# Mutations in a minibinder against a Haemonchus BAR domain-containing protein

Target, a BAR domain-containing protein from Haemonchus: MLEFEDRASKQKKWAQAGKAFKLYGAEIMTPEVTEIFQKAADKFIEISTDYQQVRQEIDGGFRVPLHEFNQKDVKNLKENLKKLDTAKKLLNNSRNKLKRKPDDPELKISVDVAKGVLTEQLKSAREAVSEFQKATAFFQEIALAFISTEKEINEKAHRAITDIVYSNKSTD

Starting minibinder: MSELEEKKKEYEKKVEEVFEKNIKSKPIIRFFKEYFKDDEIDELLDNLEEVLEFEVEILYIELILED

Here is the predicted structure of the unmutated complex.
Amino acid sequence: MLEFEDRASKQKKWAQAGKAFKLYGAEIMTPEVTEIFQKAADKFIEISTDYQQVRQEIDGGFRVPLHEFNQKDVKNLKENLKKLDTAKKLLNNSRNKLKRKPDDPELKISVDVAKGVLTEQLKSAREAVSEFQKATAFFQEIALAFISTEKEINEKAHRAITDIVYSNKSTD
Amino acid sequence: MSELEEKKKEYEKKVEEVFEKNIKSKPIIRFFKEYFKDDEIDELLDNLEEVLEFEVEILYIELILED
């Protein structure tokens, strides 16, 4: 299992680093070092903003839709399950009555009607399962996109640190 | 040869495919649960198990109706 830091904690840590670099840079008399610290501070604040944006995108693009799915689409699936069970029981009862009176034309019709109801409800149940599976795939796609976005922010943070190192070497 | 035995073998194969699909989908969602620690993701995992039972029931009813 991969371990990830809480995104709110990362946002705060990068913002705090940016604030500290601005404060320390203001206390340094050398213009070249002050510029390096100001550029670093700006970059750390940008990374903090990137983490804040990803958190907002996940809240709106994953958590809210998941809540709605759990409240509405799951209810529809469970209602289809209940209707399917009812239709199955109707057919079983109709078949049992026909077994007792095999030549009764009204009971033969009742079995055919019960089969029709079960067939239509089976079609509806297949559609409900299909929609549930599409939603599950959607949530999995968002999870994978999130992992990719986290990788991009980490690469950006690496480049920001690398730029500080090169700027320092250029100064001396 | 037995048409009933062939239908039973086909049903069992379809049930195995449903179980395999469910196993493949859970690891990504469990990873996301650890990251977000959200009760709604726990509910999704529970619903995945319920849907598995529902899919198996649908396959069984399809077998019965073919009689």
């Amino acid at each position: 299992m991969l371990e990830f830091e809480d995104r709110a904690s990362k946002q705060k840590k990068w913002a705090q680093a940016g604030k500290a670099f601005k404060l320390y840079g203001a206390e340094i008399m050398t213009p070249e070092v002050t510029e390096i610290f100001q550029k670093a501070a700006d970059k750390f604040i940008e990374i903090s903003t990137d983490y804040q944006q990803v958190r907002q995108e996940i809240d709106g693009g994953f958590r809210v839709p998941l809540h709605e799915f759990n409240q509405k689409d799951v209810k529809n699936l469970k209602e289809n399950l209940k209707k399917l069970d009812t239709a199955k029981k109707l057919l079983n009862n109709s078949r049992n009555k026909l077994k007792r009176k095999p030549d009764d034309p009204e009971l033969k019709i009742s079995v055919d009607v019960a089969k029709g109801v079960l067939t239509e409800q089976l079609k509806s149940a297949r559609e409900a399962v299909s929609e549930f599976q599409k939603a599950t795939a959607f949530f999995q796609e968002i999870a994978l996109a999130f992992i990719s976005t986290e990788k991009e922010i980490n690469e950006k943070a690496h480049r920001a640190i690398t730029d500080i190192v090169y700027s320092n070497k250029s100064t001396d | 040869m037995s048409e009933l035995e062939e239908k039973k073998k086909e049903y069992e194969k379809k049930v195995e495919e449903v179980f395999e699909k469910n196993i493949k989908s859970k690891p990504i969602i469990r990873f996301f649960k650890e990251y977000f620690k959200d009760d709604e993701i726990d509910e999704l995992l529970d619903n995945l198990e319920e849907v598995l039972e529902f899919e198996v029931e649908i396959l069984y009813i399809e077998l019965i109706l073919e009689d």

All structures and binding effects described here are computed predictions, not measurements.

## Round 1: K21P and I58H

With binder mutations K21P and I58H, predicted engagement of the target wanes relative to the parent sequence (the best design so far, here the starting one). In the parent, K21 in helix 1 hydrogen-bonds to target Q133, and I58 in helix 2 rests against target L122 and A125. The variant cannot be placed reliably and is dropped. Proline may disrupt the helix, or polar histidine may suit the nonpolar patch poorly.

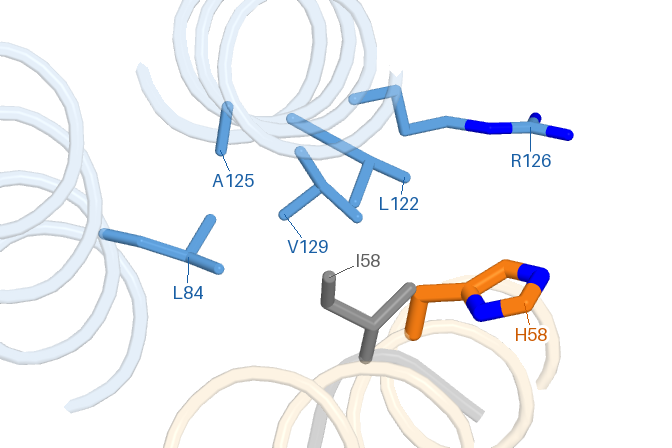
I58H near target L122, A125 and V129, with the old side chain gray, the new one orange and target residues blue. These views use one predicted model apiece and draw its polar contacts as dashes; only those that persist from model to model count as bonds in the text.

## Round 2: E55F and E62M

The E55F/E62M variant is predicted to bind the target worse. These helix 2 glutamates originally supply a hydrogen bond to target Q133 and a salt bridge to target R126, respectively. Neither replacement can reproduce those interactions, which may explain the loss, although the variant's position is uncertain. The parent is kept.

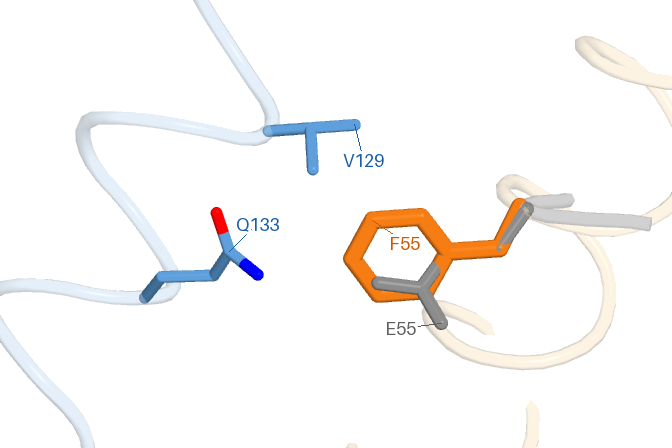
E55F with target V129 and Q133.

## Round 3: I41D

Against the parent sequence, the I41D variant loses on predicted affinity. I41, early in helix 2, lies against target F62. No dependable binding mode emerges for the variant, but burying a carboxylate beside an aromatic ring would likely be costly. Isoleucine stays.

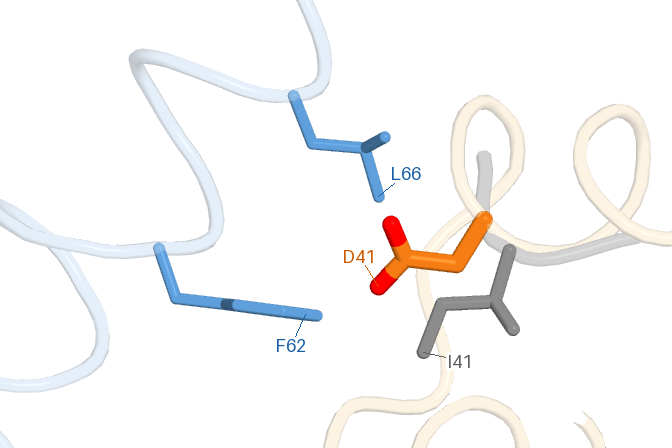
I41D, superposed on the earlier design's pose, with target F62 and L66.

## Round 4: L65M

For L65M, the computed effect on binding is neutral. Near the end of helix 2, methionine meets target L118 as leucine does, suggesting tolerance for similar hydrophobic side chains. Binder I58 loses touch with target L122, and binder E62 packs less against target R126, at no evident cost. The parent is unchanged.

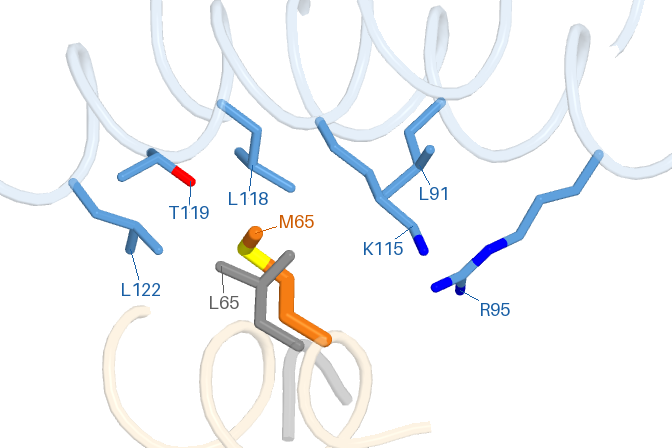
L65M with target residues including K115, L118 and T119.

## Round 5: F31R

Compared with the parent sequence, the binder carrying F31R shows a predicted loss of affinity. In helix 1, F31 sits against target F4 and I147. The variant has no well-defined placement, plausibly because a charged, flexible arginine substitutes poorly for a ring among hydrophobic neighbors. It is discarded.

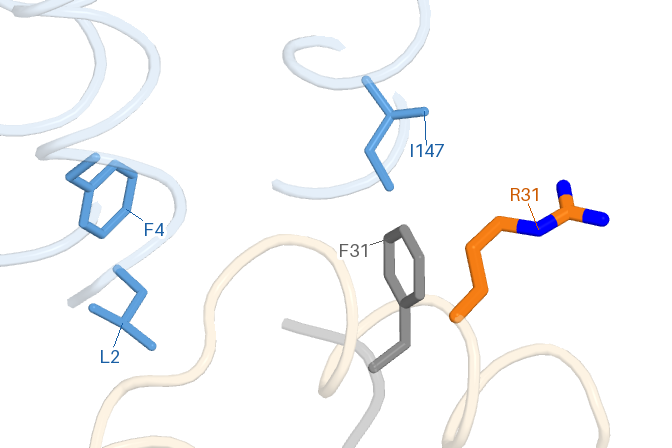
F31R with target L2, F4 and I147.

## Round 6: E43L and I61V

Modelled engagement of the target by the E43L/I61V variant intensifies. Both sites are in helix 2. E43 contacts target N70, which L43 only grazes. V61 keeps the hydrophobic contacts of I61 with target L84, L118 and L122 but no longer reaches K88. These reduced contacts do not explain the gain, and neither mutation can be credited alone. The variant becomes the parent sequence.

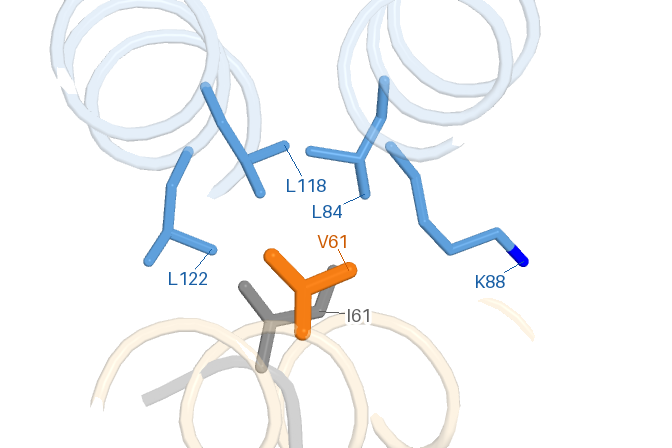
I61V with target L84, K88, L118 and L122.

## Round 7: I28L

The I28L variant is expected to bind the target worse. I28 in helix 1 contacts target L144 in the parent, whereas the variant cannot be positioned with confidence. Since the two side chains match in size and differ in branching, shape may matter here. I28 is retained.

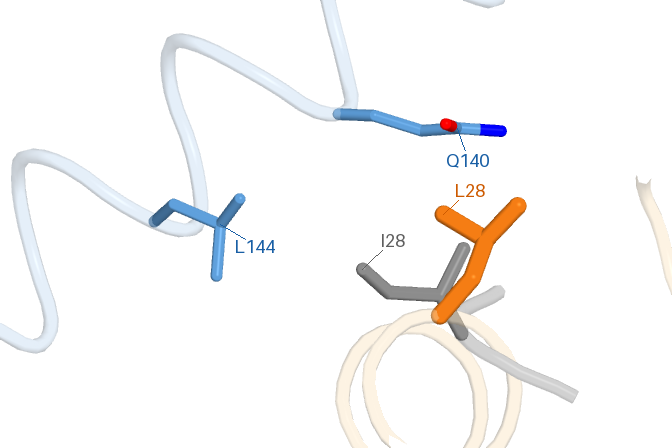
I28L, overlaid on the earlier design's pose, with target Q140 and L144.

## Round 8: K8R and P27K

Against the parent sequence, the K8R/P27K variant wins on predicted affinity. Neither helix 1 position contacts the target consistently before or after, and binder Y35 loses its packing against target R7, so contacts offer no explanation. Removing a proline might stabilize the helix, but that mutation is not tested alone. Both are carried forward.

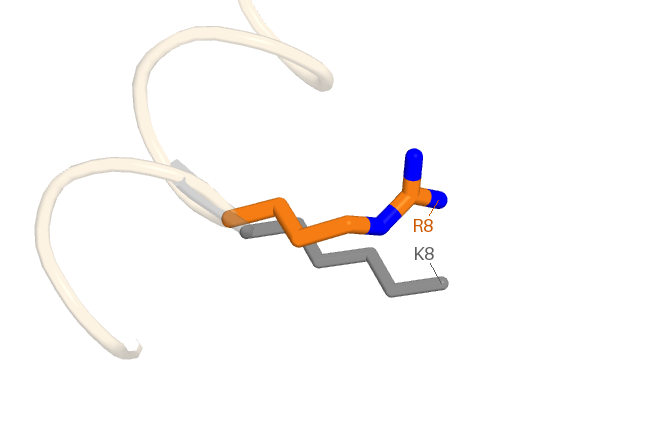
K8R, with the old binder superposed on the new pose and no target residue near enough to draw.

## Round 9: Y35Q and L59Q

For Y35Q with L59Q, the predicted effect on binding is unfavorable. Y35, late in helix 1, lies against target F146 and I147 and hydrogen-bonds to E150, whereas Q35 merely brushes target L2 and E3. Position 59 in helix 2 makes no lasting contact either way. Losing the tyrosine's interactions is a plausible cause, despite a new hydrogen bond from binder S25 to target Q140. The parent stands.

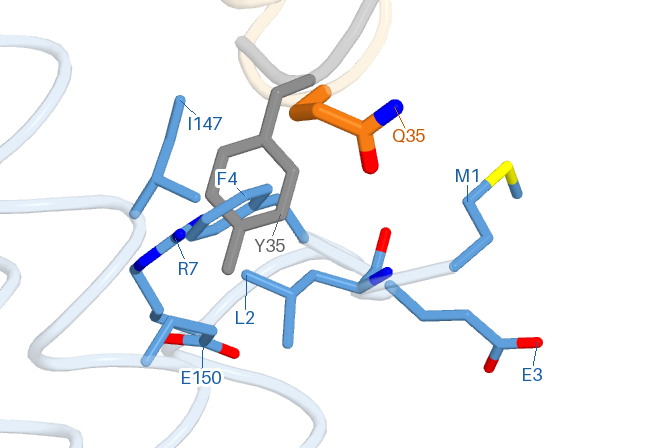
Y35Q with target residues including L2, E3, I147 and E150.

## Round 10: Y35H and I58V

Relative to the parent sequence, the binder carrying Y35H and I58V shows a large loss of predicted affinity. Its binding mode is unresolved. Histidine may lack the reach of tyrosine toward target E150, and valine may underfill the space I58 occupies beside target L122, A125 and R126. Their contributions cannot be separated, and neither is kept.

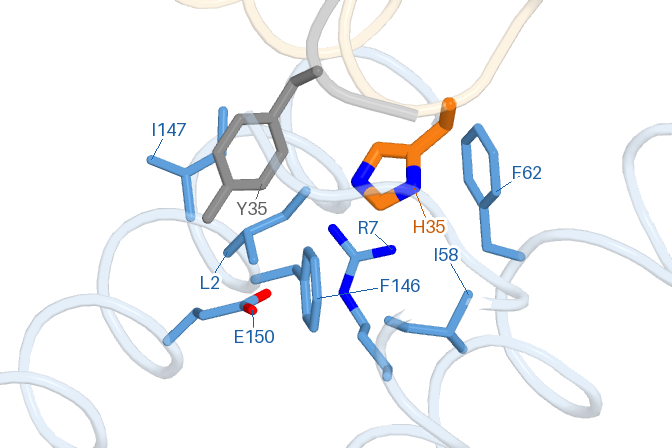
Y35H, placed on the earlier design's pose, with target residues including F146, I147 and E150.

## Round 11: L44F

Predicted engagement of the target by the L44F variant weakens. In helix 2, L44 contacts target L66, while phenylalanine also reaches target F69, F132, T136 and F139. Binder F32 gains contact with target F146 as binder F36 loses it. The broader footprint does not account for the outcome, though the ring may crowd the interface. Leucine remains.

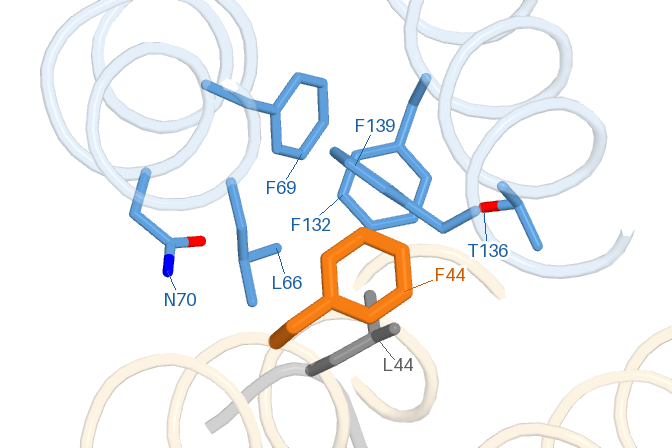
L44F with target residues including L66, F69, F132 and F139.

## Round 12: F32L

The F32L variant is predicted to bind the target better. In helix 1, F32 contacts target F62, A143 and I147, whereas L32 contacts Q140 and A143. Binder Y35, F36 and I58 gain target R7, I147 and V129, respectively, although F36 leaves target F146. The smaller side chain may let its neighbors settle more closely. This is the new parent sequence.

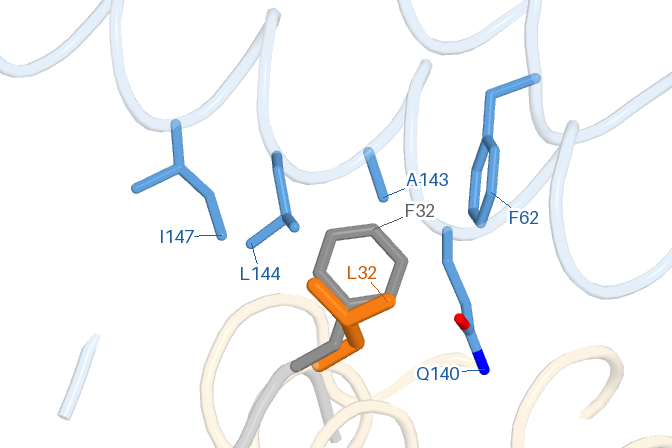
F32L with target F62, Q140, A143, L144 and I147.

## Round 13: I58L and L65I

Against the parent sequence, the I58L/L65I variant roughly ties on predicted affinity. L58 keeps target L122, A125 and R126 and trades V129 for L84. I65 keeps target L118 but loses K115. Both swaps preserve size and hydrophobicity, which may explain their tolerance. Neither is adopted.

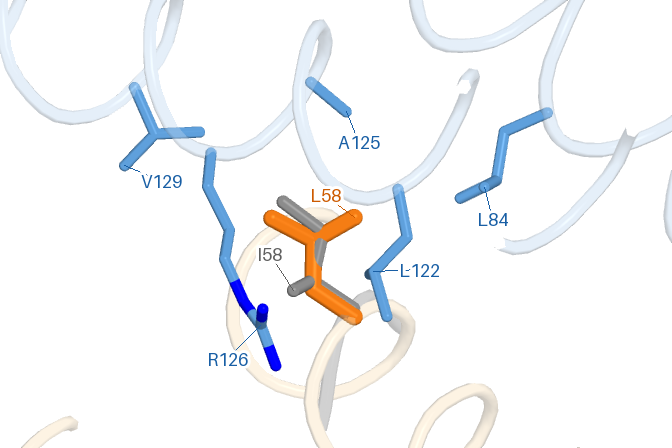
I58L with target L84, L122, A125, R126 and V129.

## Round 14: E55D

For E55D, the computed binding outcome is unfavorable. Aspartate preserves the hydrogen bond to target Q133 but loses the glutamate's contact with target V129, and several helix 1 contacts rearrange. Together with round 2, this suggests that the position needs both length and a polar tip. E55 is kept.

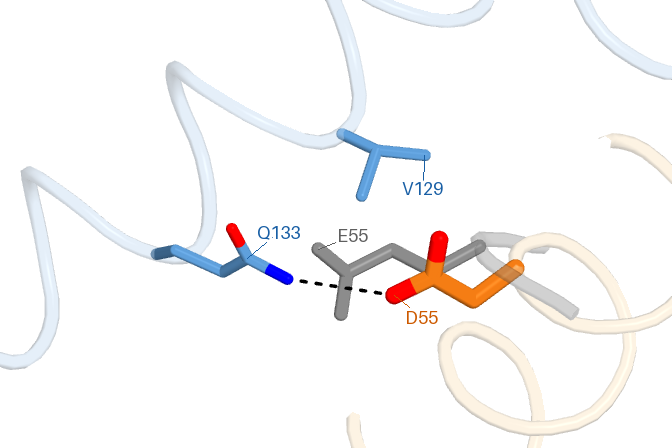
E55D with target V129 and Q133.

## Round 15: E62K and I64E

Compared with the parent sequence, the binder carrying E62K and I64E shows a steep drop in predicted affinity. K62 still contacts target L122, but the salt bridge to target R126 gives way to neighboring positive charges. I64 rests against target K88 and makes a backbone hydrogen bond with target R95, while E64 scarcely reaches either. Charge repulsion and lost packing could both contribute. The variant is set aside.

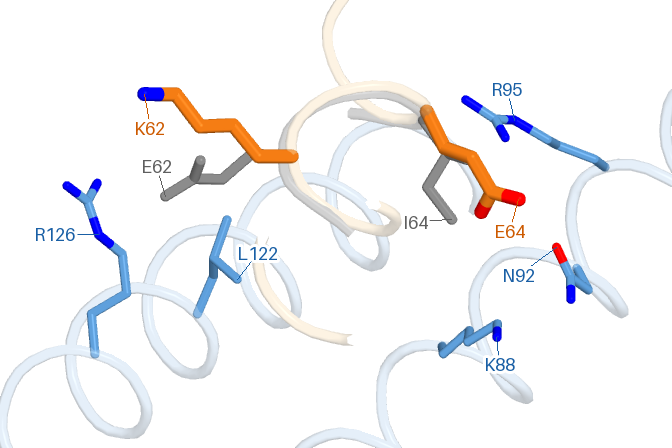
E62K and I64E with target residues including K88, R95, L122 and R126.

## Round 16: I29F and E57F

Modelled engagement of the target by the I29F/E57F variant strengthens. In helix 1, I29 contacts target Q140, and F29 extends to T136 and F139 as well. In helix 2, E57 forms a salt bridge with target K88 but lies near the like-charged D85; F57 instead spreads across target L81, L84, D85 and K88. Binder S25 also gains a hydrogen bond to target Q140. Added hydrophobic burial and relieved repulsion may both help, and the pair enters the parent sequence.

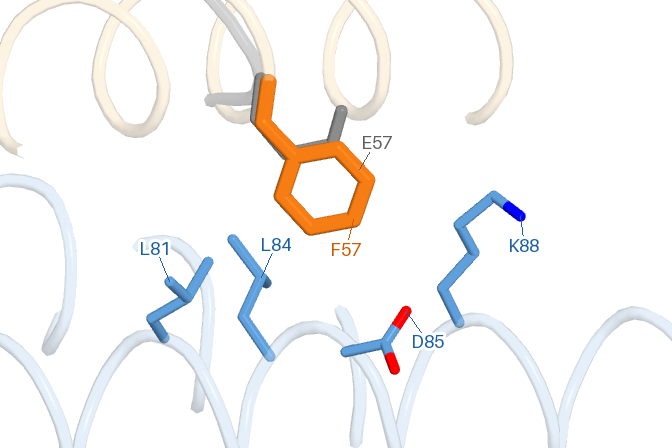
E57F with target L81, L84, D85 and K88.

## Round 17: F36E

The F36E variant is predicted to bind the target less well. At the end of helix 1, F36 nestles among target R7, I58, A143 and I147. Glutamate gives up this packing for a salt bridge to R7, which apparently cannot compensate at a largely hydrophobic site. F36 stays.

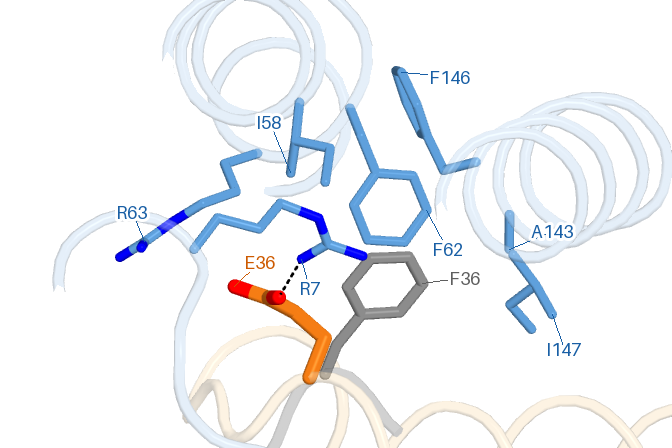
F36E with target residues including R7, I58, A143 and I147.

## Round 18: I41P and F54A

Against the parent sequence, the I41P/F54A variant loses on predicted affinity. P41 keeps target F62 and adds L66. A54, midway along helix 2, retains target L77 and L81 but loses the ring's contacts with N80, A125 and V129. The vacated space is a likely cost, though proline may also disturb the helix. The parent is retained.

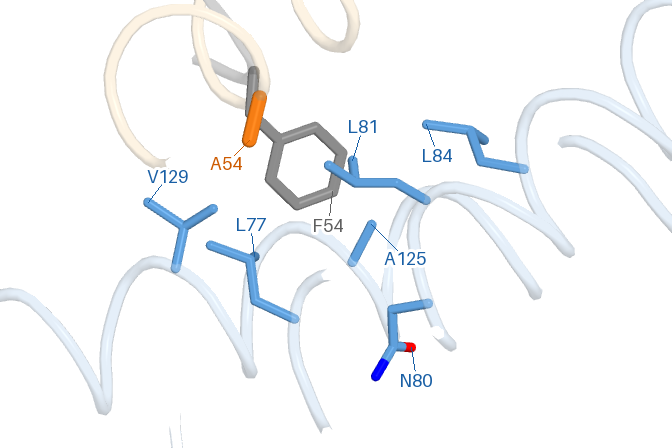
F54A with target residues including L77, N80, L81, A125 and V129.

## Round 19: E40A and I58L

For E40A with I58L, the predicted effect on binding is neutral. At the start of helix 2, A40 loses the glutamate's side-chain hydrogen bonds to target H67 and N70 but keeps the L66 contact and the backbone bond to N70. I58 contacts target A125, while L58 also reaches L84, L122, R126 and V129. The changes may offset each other or each matter little. The parent is unchanged.

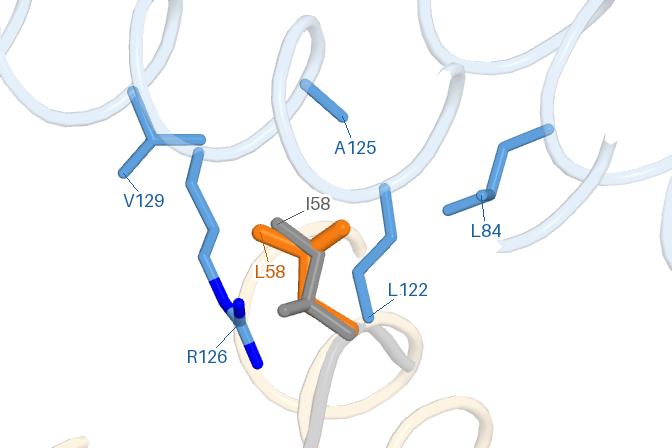
I58L with target L84, L122, A125, R126 and V129.

## Final design and target preferences

The best design comes from round 16 and carries K8R, P27K, I29F, F32L, E43L, E57F and I61V. Its interface is confidently modelled, and it is predicted to bind far better than the starting design.

Final sequence: MSELEEKRKEYEKKVEEVFEKNIKSKKIFRFLKEYFKDDEIDLLLDNLEEVLEFEVFILYVELILED

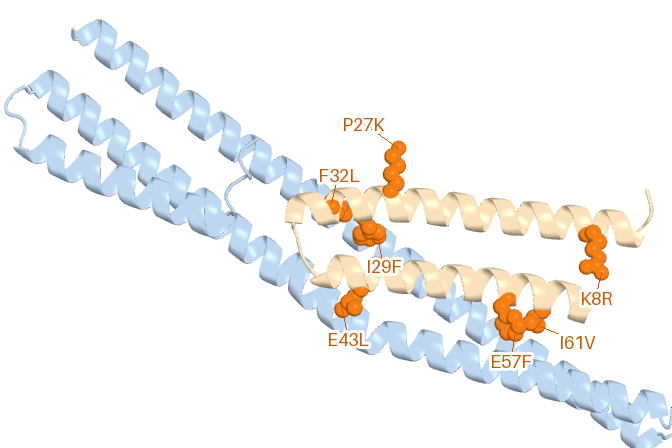
The final complex, with the target pale blue, the binder pale orange and side chains that differ from the start as orange spheres.

The predictions favor a hydrophobic face spanning both binder helices. In helix 1, they prefer I28 near target Q140, leucine at 32 against target A143, and aromatics at 31, 35 and 36 around target I147, with Y35 also bonding to target E150. In helix 2, they favor I41 against target F62 and L44 against target L66 and F69. Mutations made in pairs lend more tentative support to phenylalanine at 29, 54 and 57 and valine at 61. Isoleucine or leucine appears to suit 58, and 65 tolerates similar hydrophobic side chains.

The favored polar contacts are binder E55, long enough to reach both target V129 and Q133, and binder E62, paired with target R126. The predictions argue against charges at 31, 36 and 41, extra bulk at 32 or 44, and shortening 55. They also caution, from paired mutations only, against smaller residues at 35 or 54 and a positive charge facing target R126.